The starting design is a 94-residue helical minibinder set against a peptidase M15B domain-containing protein from Cellulomonas.

Target sequence: MPTADGDGSNGHMPASAMCQVPWGTDQLGFAQYLRCDAADALTALNEAFRAQFGASLDMDLTYRSYDDQVAMKQAFGGLAAAPGTSSHGLGTALDVQEWPETYGFGTARYDWLVANGPTYGWYAPARVRQGQPYEEYWHFEYGPGRTS

Starting binder sequence: MARDERIDRLFDYVEEALEELMEEITRRIRRRAGSLSPRSLHILDQIRDEARKLLDWARRMRRDDDYDPDELREILDRLKNAFQFLARLLSEDE

Predicted structure:
Amino acid sequence: MPTADGDGSNGHMPASAMCQVPWGTDQLGFAQYLRCDAADALTALNEAFRAQFGASLDMDLTYRSYDDQVAMKQAFGGLAAAPGTSSHGLGTALDVQEWPETYGFGTARYDWLVANGPTYGWYAPARVRQGQPYEEYWHFEYGPGRTS
Amino acid sequence: MARDERIDRLFDYVEEALEELMEEITRRIRRRAGSLSPRSLHILDQIRDEARKLLDWARRMRRDDDYDPDELREILDRLKNAFQFLARLLSEDE
């Protein structure tokens, strides 16, 4: 959760810079937050996605606080990003649901997001593309002008 | 070959342990619904998500015959850690 006294460092994003994704709750109903410019851009991307597929993006993870990343590091050690270093700690990263048949590499949804996301500033980083050691079909980041 | 059979058993252990972790978390959320704090529920959900991602990695390594035994052993070591952390988290929330 963003906090009123966050200083803008990774995992410490202030509530004043963060916006709730309006369709975005995870499977347990937790609110999803992004930096407000990223949230606005995702909303526009989602409108185009809905026009193409008839449903909103299936949201899984957006912002992870520093304290939650500490918990992930305690559970998974070397397999988890160190607190303060996660791509999800800045409010500019999104995981869609880990549903291989729906969002996996080569699905219509994945291909569409890779092709069309950059128009809205959302891209699949090169490091998570198919064939990479740590490929993640679910992971996208906000960076206007980026295509990878 | 004996090493190939041991690697197949290692993959069996990794995949089964990851599935068991995810099922245990699902079972604890269901059994403890209404008594767990929102923060504990959110942490449990995140642990389950990471376990699913690790399972995808293990299945890819196995399917593509593209594995490093050290990575597989690291996953097993972290699963032991994750089960211990889960037990501690739930005892503190009670």

The structures here are computed models, so every effect on binding is a prediction and not a measurement.

The binder's second helix makes most of the contacts. It runs from the target's L28 and F30, past a helix bearing D68, M72 and F76, to the target's acidic D60, D95 and E98 and aromatic Y134 and W138. The binder's third helix covers the target from A71 to L79. Each trial makes substitutions in the incumbent, the best binder up to that point, and is compared with it.

What happens when the first trial makes R39N/D45W in the second helix?

Prediction: The pair is predicted to weaken binding greatly. Binder R39 forms a salt bridge with target D68, while binder D45 rests against target L28, near the like charge of target D26. Asparagine gives up the positive charge and tryptophan adds considerable bulk. Either could be harmful, but the variant cannot be placed reliably on the target, so its contacts are unknown.

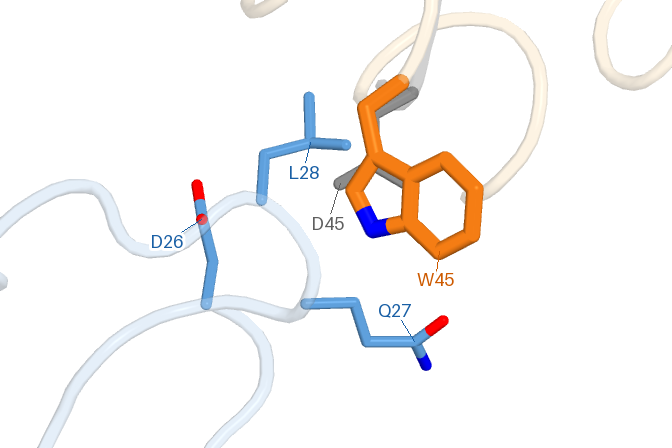
D45W beside target D26, Q27 and L28, with the old side chain gray, the new one orange and target residues blue. These views use one predicted model apiece and draw its polar contacts as dashes; the discussion ignores those that don't recur across predictions.

How does R39K/D45L fare at the same positions?

Prediction: Again, binding is predicted to weaken greatly, and no dependable complex emerges. Lysine keeps the charge that faces target D68, and leucine would seem to suit target L28. The shape of arginine or the polarity of aspartate may matter, but the paired changes cannot tell us which.

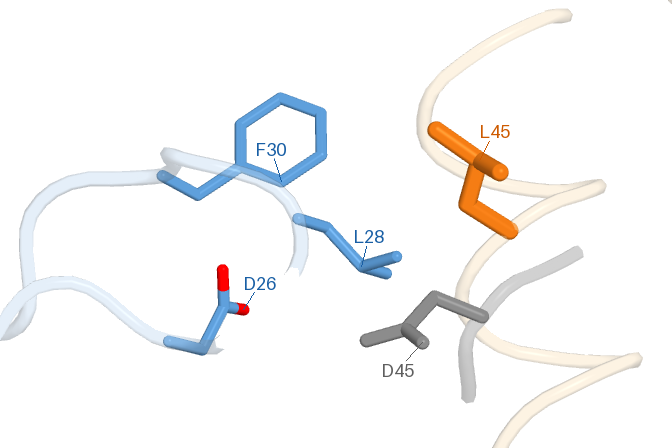
D45L with target D26, L28 and F30.

What does L41F do in the second helix?

Prediction: This substitution alone is predicted to weaken binding sharply. Binder L41 lies against target F30, and with phenylalanine the binding mode becomes uncertain. Both side chains are hydrophobic, so the likely difficulty is fitting a larger, rigid ring into the leucine's place.

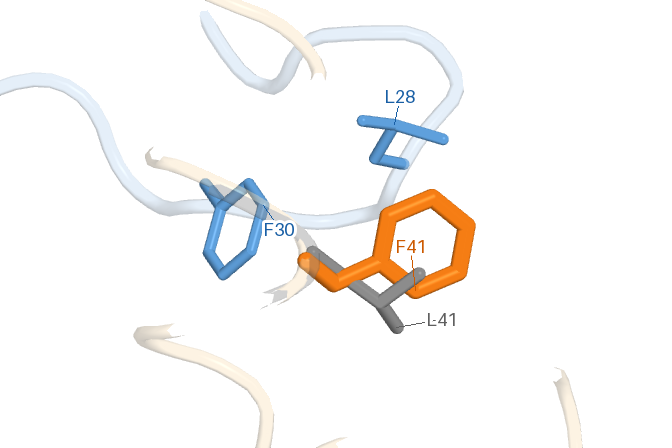
L41F next to target L28 and F30.

What comes of K53R/E71Q, spanning the second and third helices?

Prediction: Together they are predicted to weaken binding severely. Binder K53 forms a salt bridge with target D95 and lies along target E98 and W138, whereas binder E71 only grazes target Y134. Its closer involvement makes position 53 the likelier cause, though there is no trustworthy structure of the variant to check.

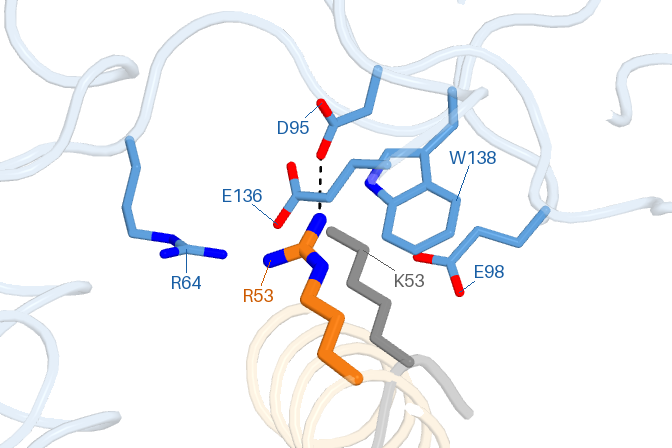
K53R among target R64, D95, E98, E136 and W138.

How does the second helix respond to H42L/I47V?

Prediction: The variant is predicted to weaken binding greatly, leaving its position on the target unresolved. Binder H42 touches target F30, and binder I47 sits against target M72, A75 and F76. Valine might underfill that hydrophobic patch, or leucine might be a poor stand-in for the polar histidine ring.

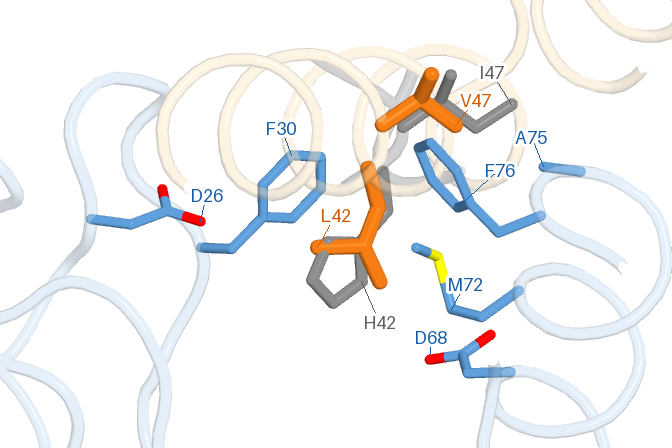
I47V and H42L with target D26, F30, D68, M72, A75 and F76.

What is the effect of E74I in the third helix?

Prediction: Binding is predicted to stay about the same. Neither glutamate nor isoleucine at binder position 74 keeps in steady contact with the target, so the added hydrophobic surface apparently finds no partner. The substitution is not kept.

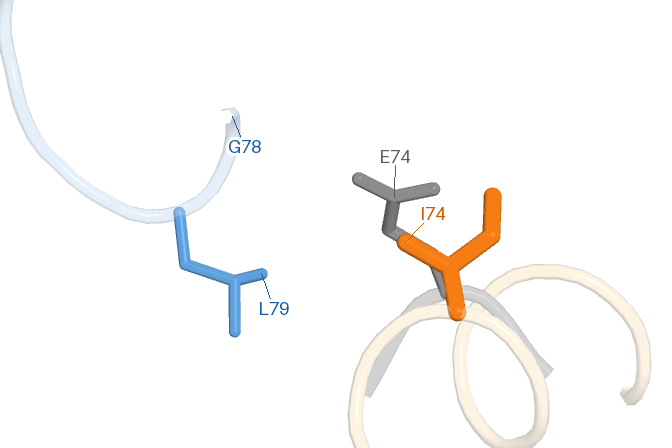
E74I near target G78 and L79.

What does K53Q do on its own?

Prediction: It is predicted to weaken binding drastically, with no reliable docking arrangement. Glutamine is shorter than lysine and neutral, so it cannot supply the salt bridge to target D95. This suggests that the acidic patch there needs a positive partner.

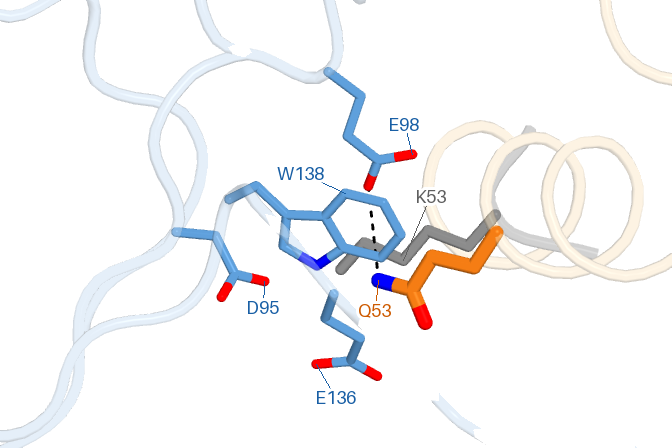
K53Q with target D95, E98, E136 and W138.

How does A82V play out in the third helix?

Prediction: A82V is predicted to strengthen binding, and this variant becomes the incumbent. Binder A82 touches target F76 and makes a backbone hydrogen bond with target A75. Valine keeps the F76 contact without that bond, and its extra methyl groups plausibly fill the space beside the ring better.

The second helix adjusts as well. Binder R52 gains a salt bridge to target E98, binder D56 hydrogen bonds to target Y137, and binder D49 meets target D60, while binder I47 loses touch with target A75.

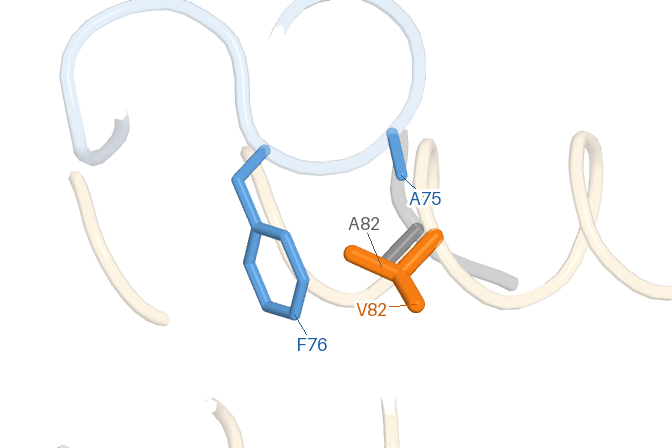
A82V beside target A75 and F76.

With V82 in place, what does H42R/D49S do?

Prediction: The combination is predicted to strengthen binding and joins V82 in the new incumbent. Binder position 42 trades histidine's contact with target F30 for an arginine salt bridge to target D68, and binder P38 now touches that target ring. Binder D49 sits close to the like charges of target D60 and E98, whereas serine removes the charge and hydrogen bonds to target D60. Both changes suit an acidic surface, although their separate contributions are unknown.

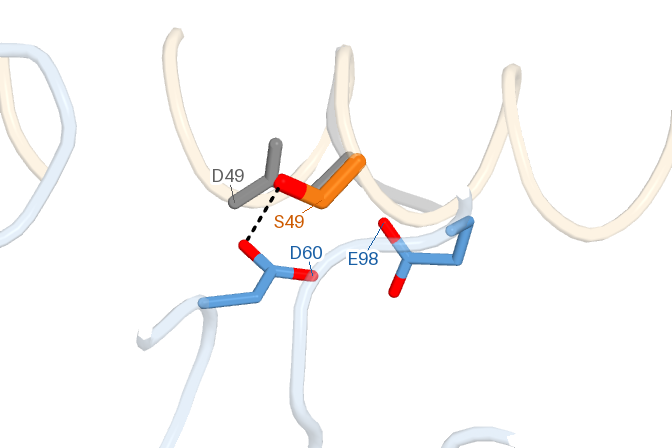
D49S with target D60 and E98.

What follows from R60A, farther along the second helix?

Prediction: Little change in binding is predicted, and the incumbent stays. Binder R60 makes a salt bridge and a backbone hydrogen bond with target E135, while alanine has no lasting contact. These interactions seem to contribute little, perhaps because water competes for them at the end of the interface.

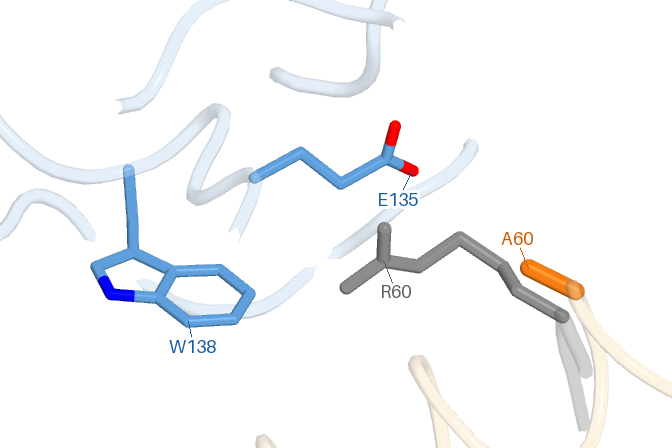
R60A near target E135 and W138.

What about L86A in the third helix?

Prediction: The predicted binding is essentially unchanged, so L86 is retained. Binder position 86 has no steady contact with the target as either residue. Some contacts elsewhere lapse, including binder V82 with target A75, at no evident cost.

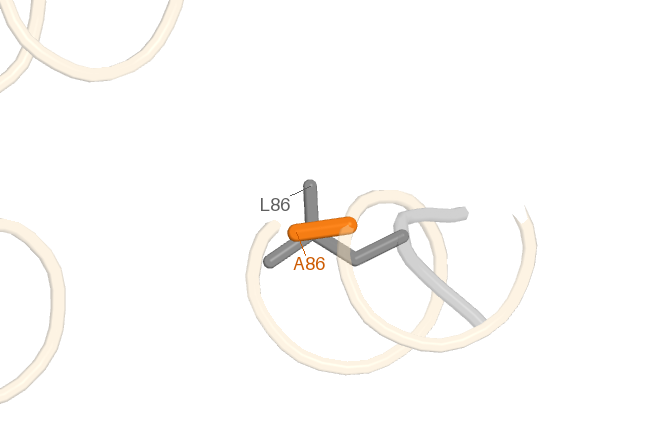
L86A, with no target residue close enough to be drawn.

How does A33R/I43Y, in the first and second helices, compare with the incumbent?

Prediction: This pair is predicted to weaken binding. Binder A33 makes no steady contact, but arginine reaches target L28 and hydrogen bonds to its backbone. Tyrosine at binder position 43 keeps isoleucine's contacts with target D68 and A71 and extends to target M72, which binder E50 no longer touches. The ring may crowd its neighbors, though the contacts alone do not explain the loss.

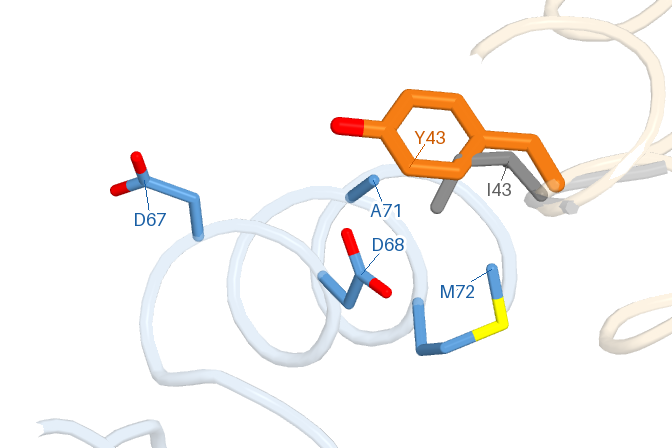
I43Y with target D67, D68, A71 and M72.

What results from R42E/F85L, in the second and third helices?

Prediction: These substitutions are predicted to weaken binding greatly. Glutamate at binder position 42 touches target F30 but replaces the salt bridge to target D68 with a like charge. Binder F85 covers target A71, Q74 and A75, whereas leucine only brushes the latter two. Charge repulsion and poorer packing may both contribute.

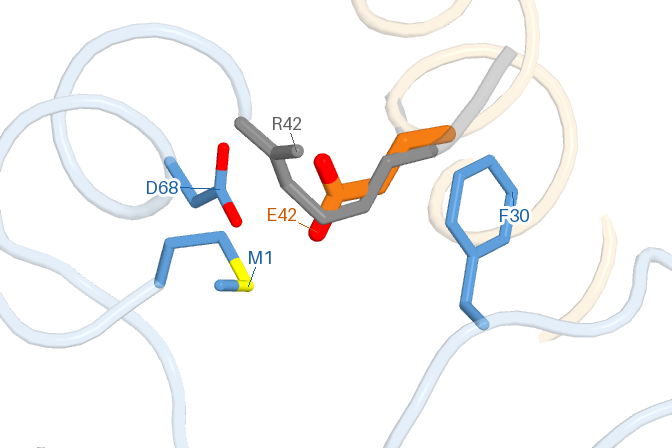
R42E with target M1, F30 and D68.

What does K53R do by itself in the current incumbent?

Prediction: It is predicted to weaken binding. Arginine keeps the lysine's salt bridges to target D95 and E98 and its contact with target W138, and even adds a bridge to target D60. However, it also approaches the positive target R64, and binder D56 loses contact with target W138. Positive charge alone seems insufficient here, and lysine's smaller tip probably fits better.

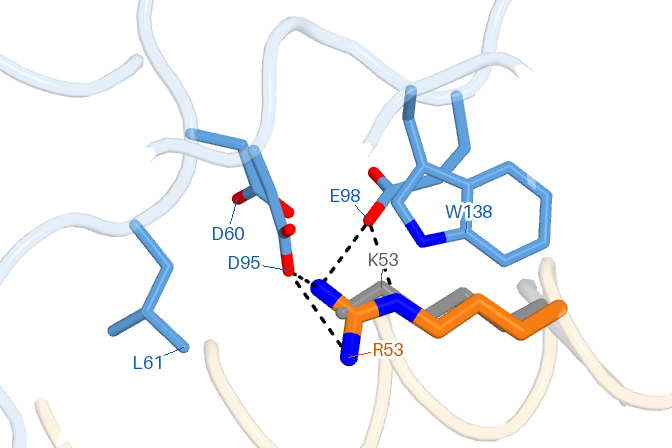
K53R among target D60, L61, D95, E98 and W138.

Where does D56H/R78E, in the second and third helices, leave the design?

Prediction: Binding is predicted to remain much as it is, and neither substitution is carried forward. Histidine at binder position 56 keeps the contacts with target Y137 and W138 and adds a hydrogen bond to target E135, while binder R60 loses its salt bridge there. Glutamate at binder position 78 stays against target G77 and L79, giving up target F76 but hydrogen bonding to the backbone of target G78. The gains and losses may simply offset each other.

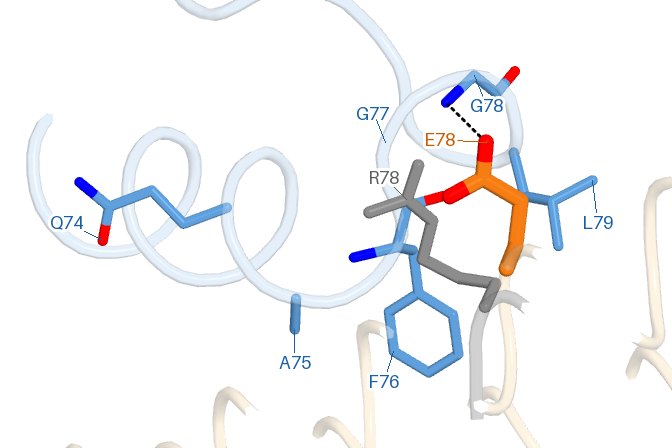
R78E along the target stretch from Q74 to L79.

What does A33R do alone in the first helix?

Prediction: It is predicted to leave binding about the same and is not kept. Where alanine has no steady partner, arginine again touches target L28 and bonds to its backbone, without apparent benefit. This points to I43Y as the likely source of the loss in A33R/I43Y.

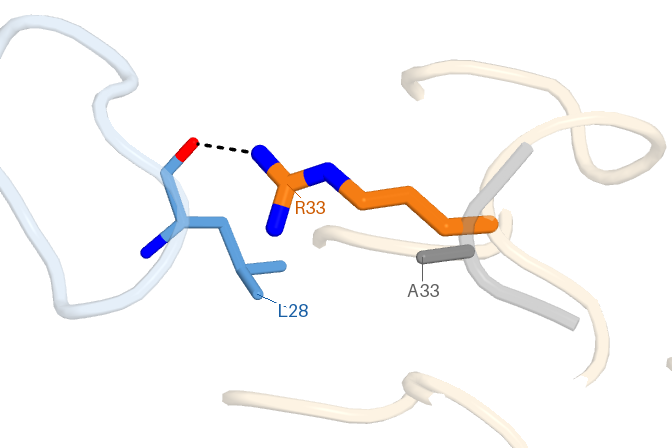
A33R beside target L28.

What is the outcome of K53N/F85Y, in the second and third helices?

Prediction: The two are predicted to weaken binding severely. Asparagine at binder position 53 still touches target W138 but loses the salt bridges to target D95 and E98. Tyrosine at binder position 85 preserves the contacts with target A71, Q74 and A75. Given the K53Q result, the missing charge is the likelier cause, although the tyrosine is not tested separately.

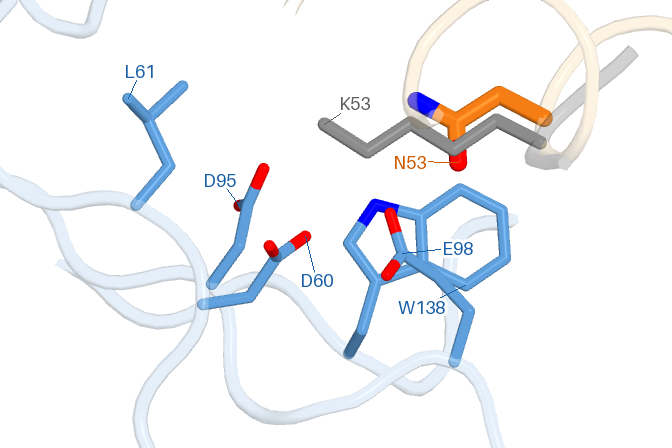
K53N among target D60, L61, D95, E98 and W138.

The best design overall carries H42R/D49S/A82V. It is predicted to bind far more strongly than the starting design, with a confidently modeled interface.

Final binder sequence: MARDERIDRLFDYVEEALEELMEEITRRIRRRAGSLSPRSLRILDQIRSEARKLLDWARRMRRDDDYDPDELREILDRLKNVFQFLARLLSEDE

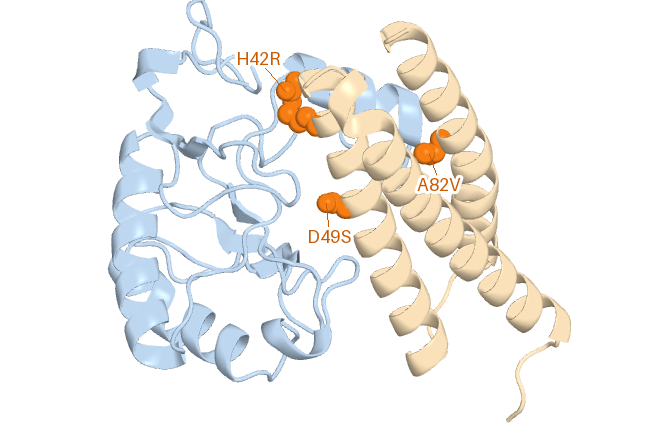
The final complex, with the target pale blue, the binder pale orange and the side chains that differ from the start as orange spheres.

What does this target want from a binder?

The predictions favor matching its acidic surface with care. The clearest preference is for lysine at binder position 53, reaching target D95 and E98, since both glutamine and arginine fare worse. Arginine at binder position 42 facing target D68 and a small, neutral serine at 49 beside target D60 are favored as a pair. Acidic side chains at those positions look best avoided.

The predictions also favor hydrophobic side chains of the right size: leucine at binder position 41 against target F30, and valine at 82 against target A75 and F76. On less direct evidence, binder I43, I47 and F85 are worth keeping along the target helix from D68 to F76, and larger rings at 41 and probably 43 are disfavored. Binder R39 and D45 call for caution, as both attempts to replace them together are predicted to weaken binding greatly. Binder positions 33, 60, 74 and 86, and 56 with 78 as a pair, tolerate the changes tried but offer no predicted gain.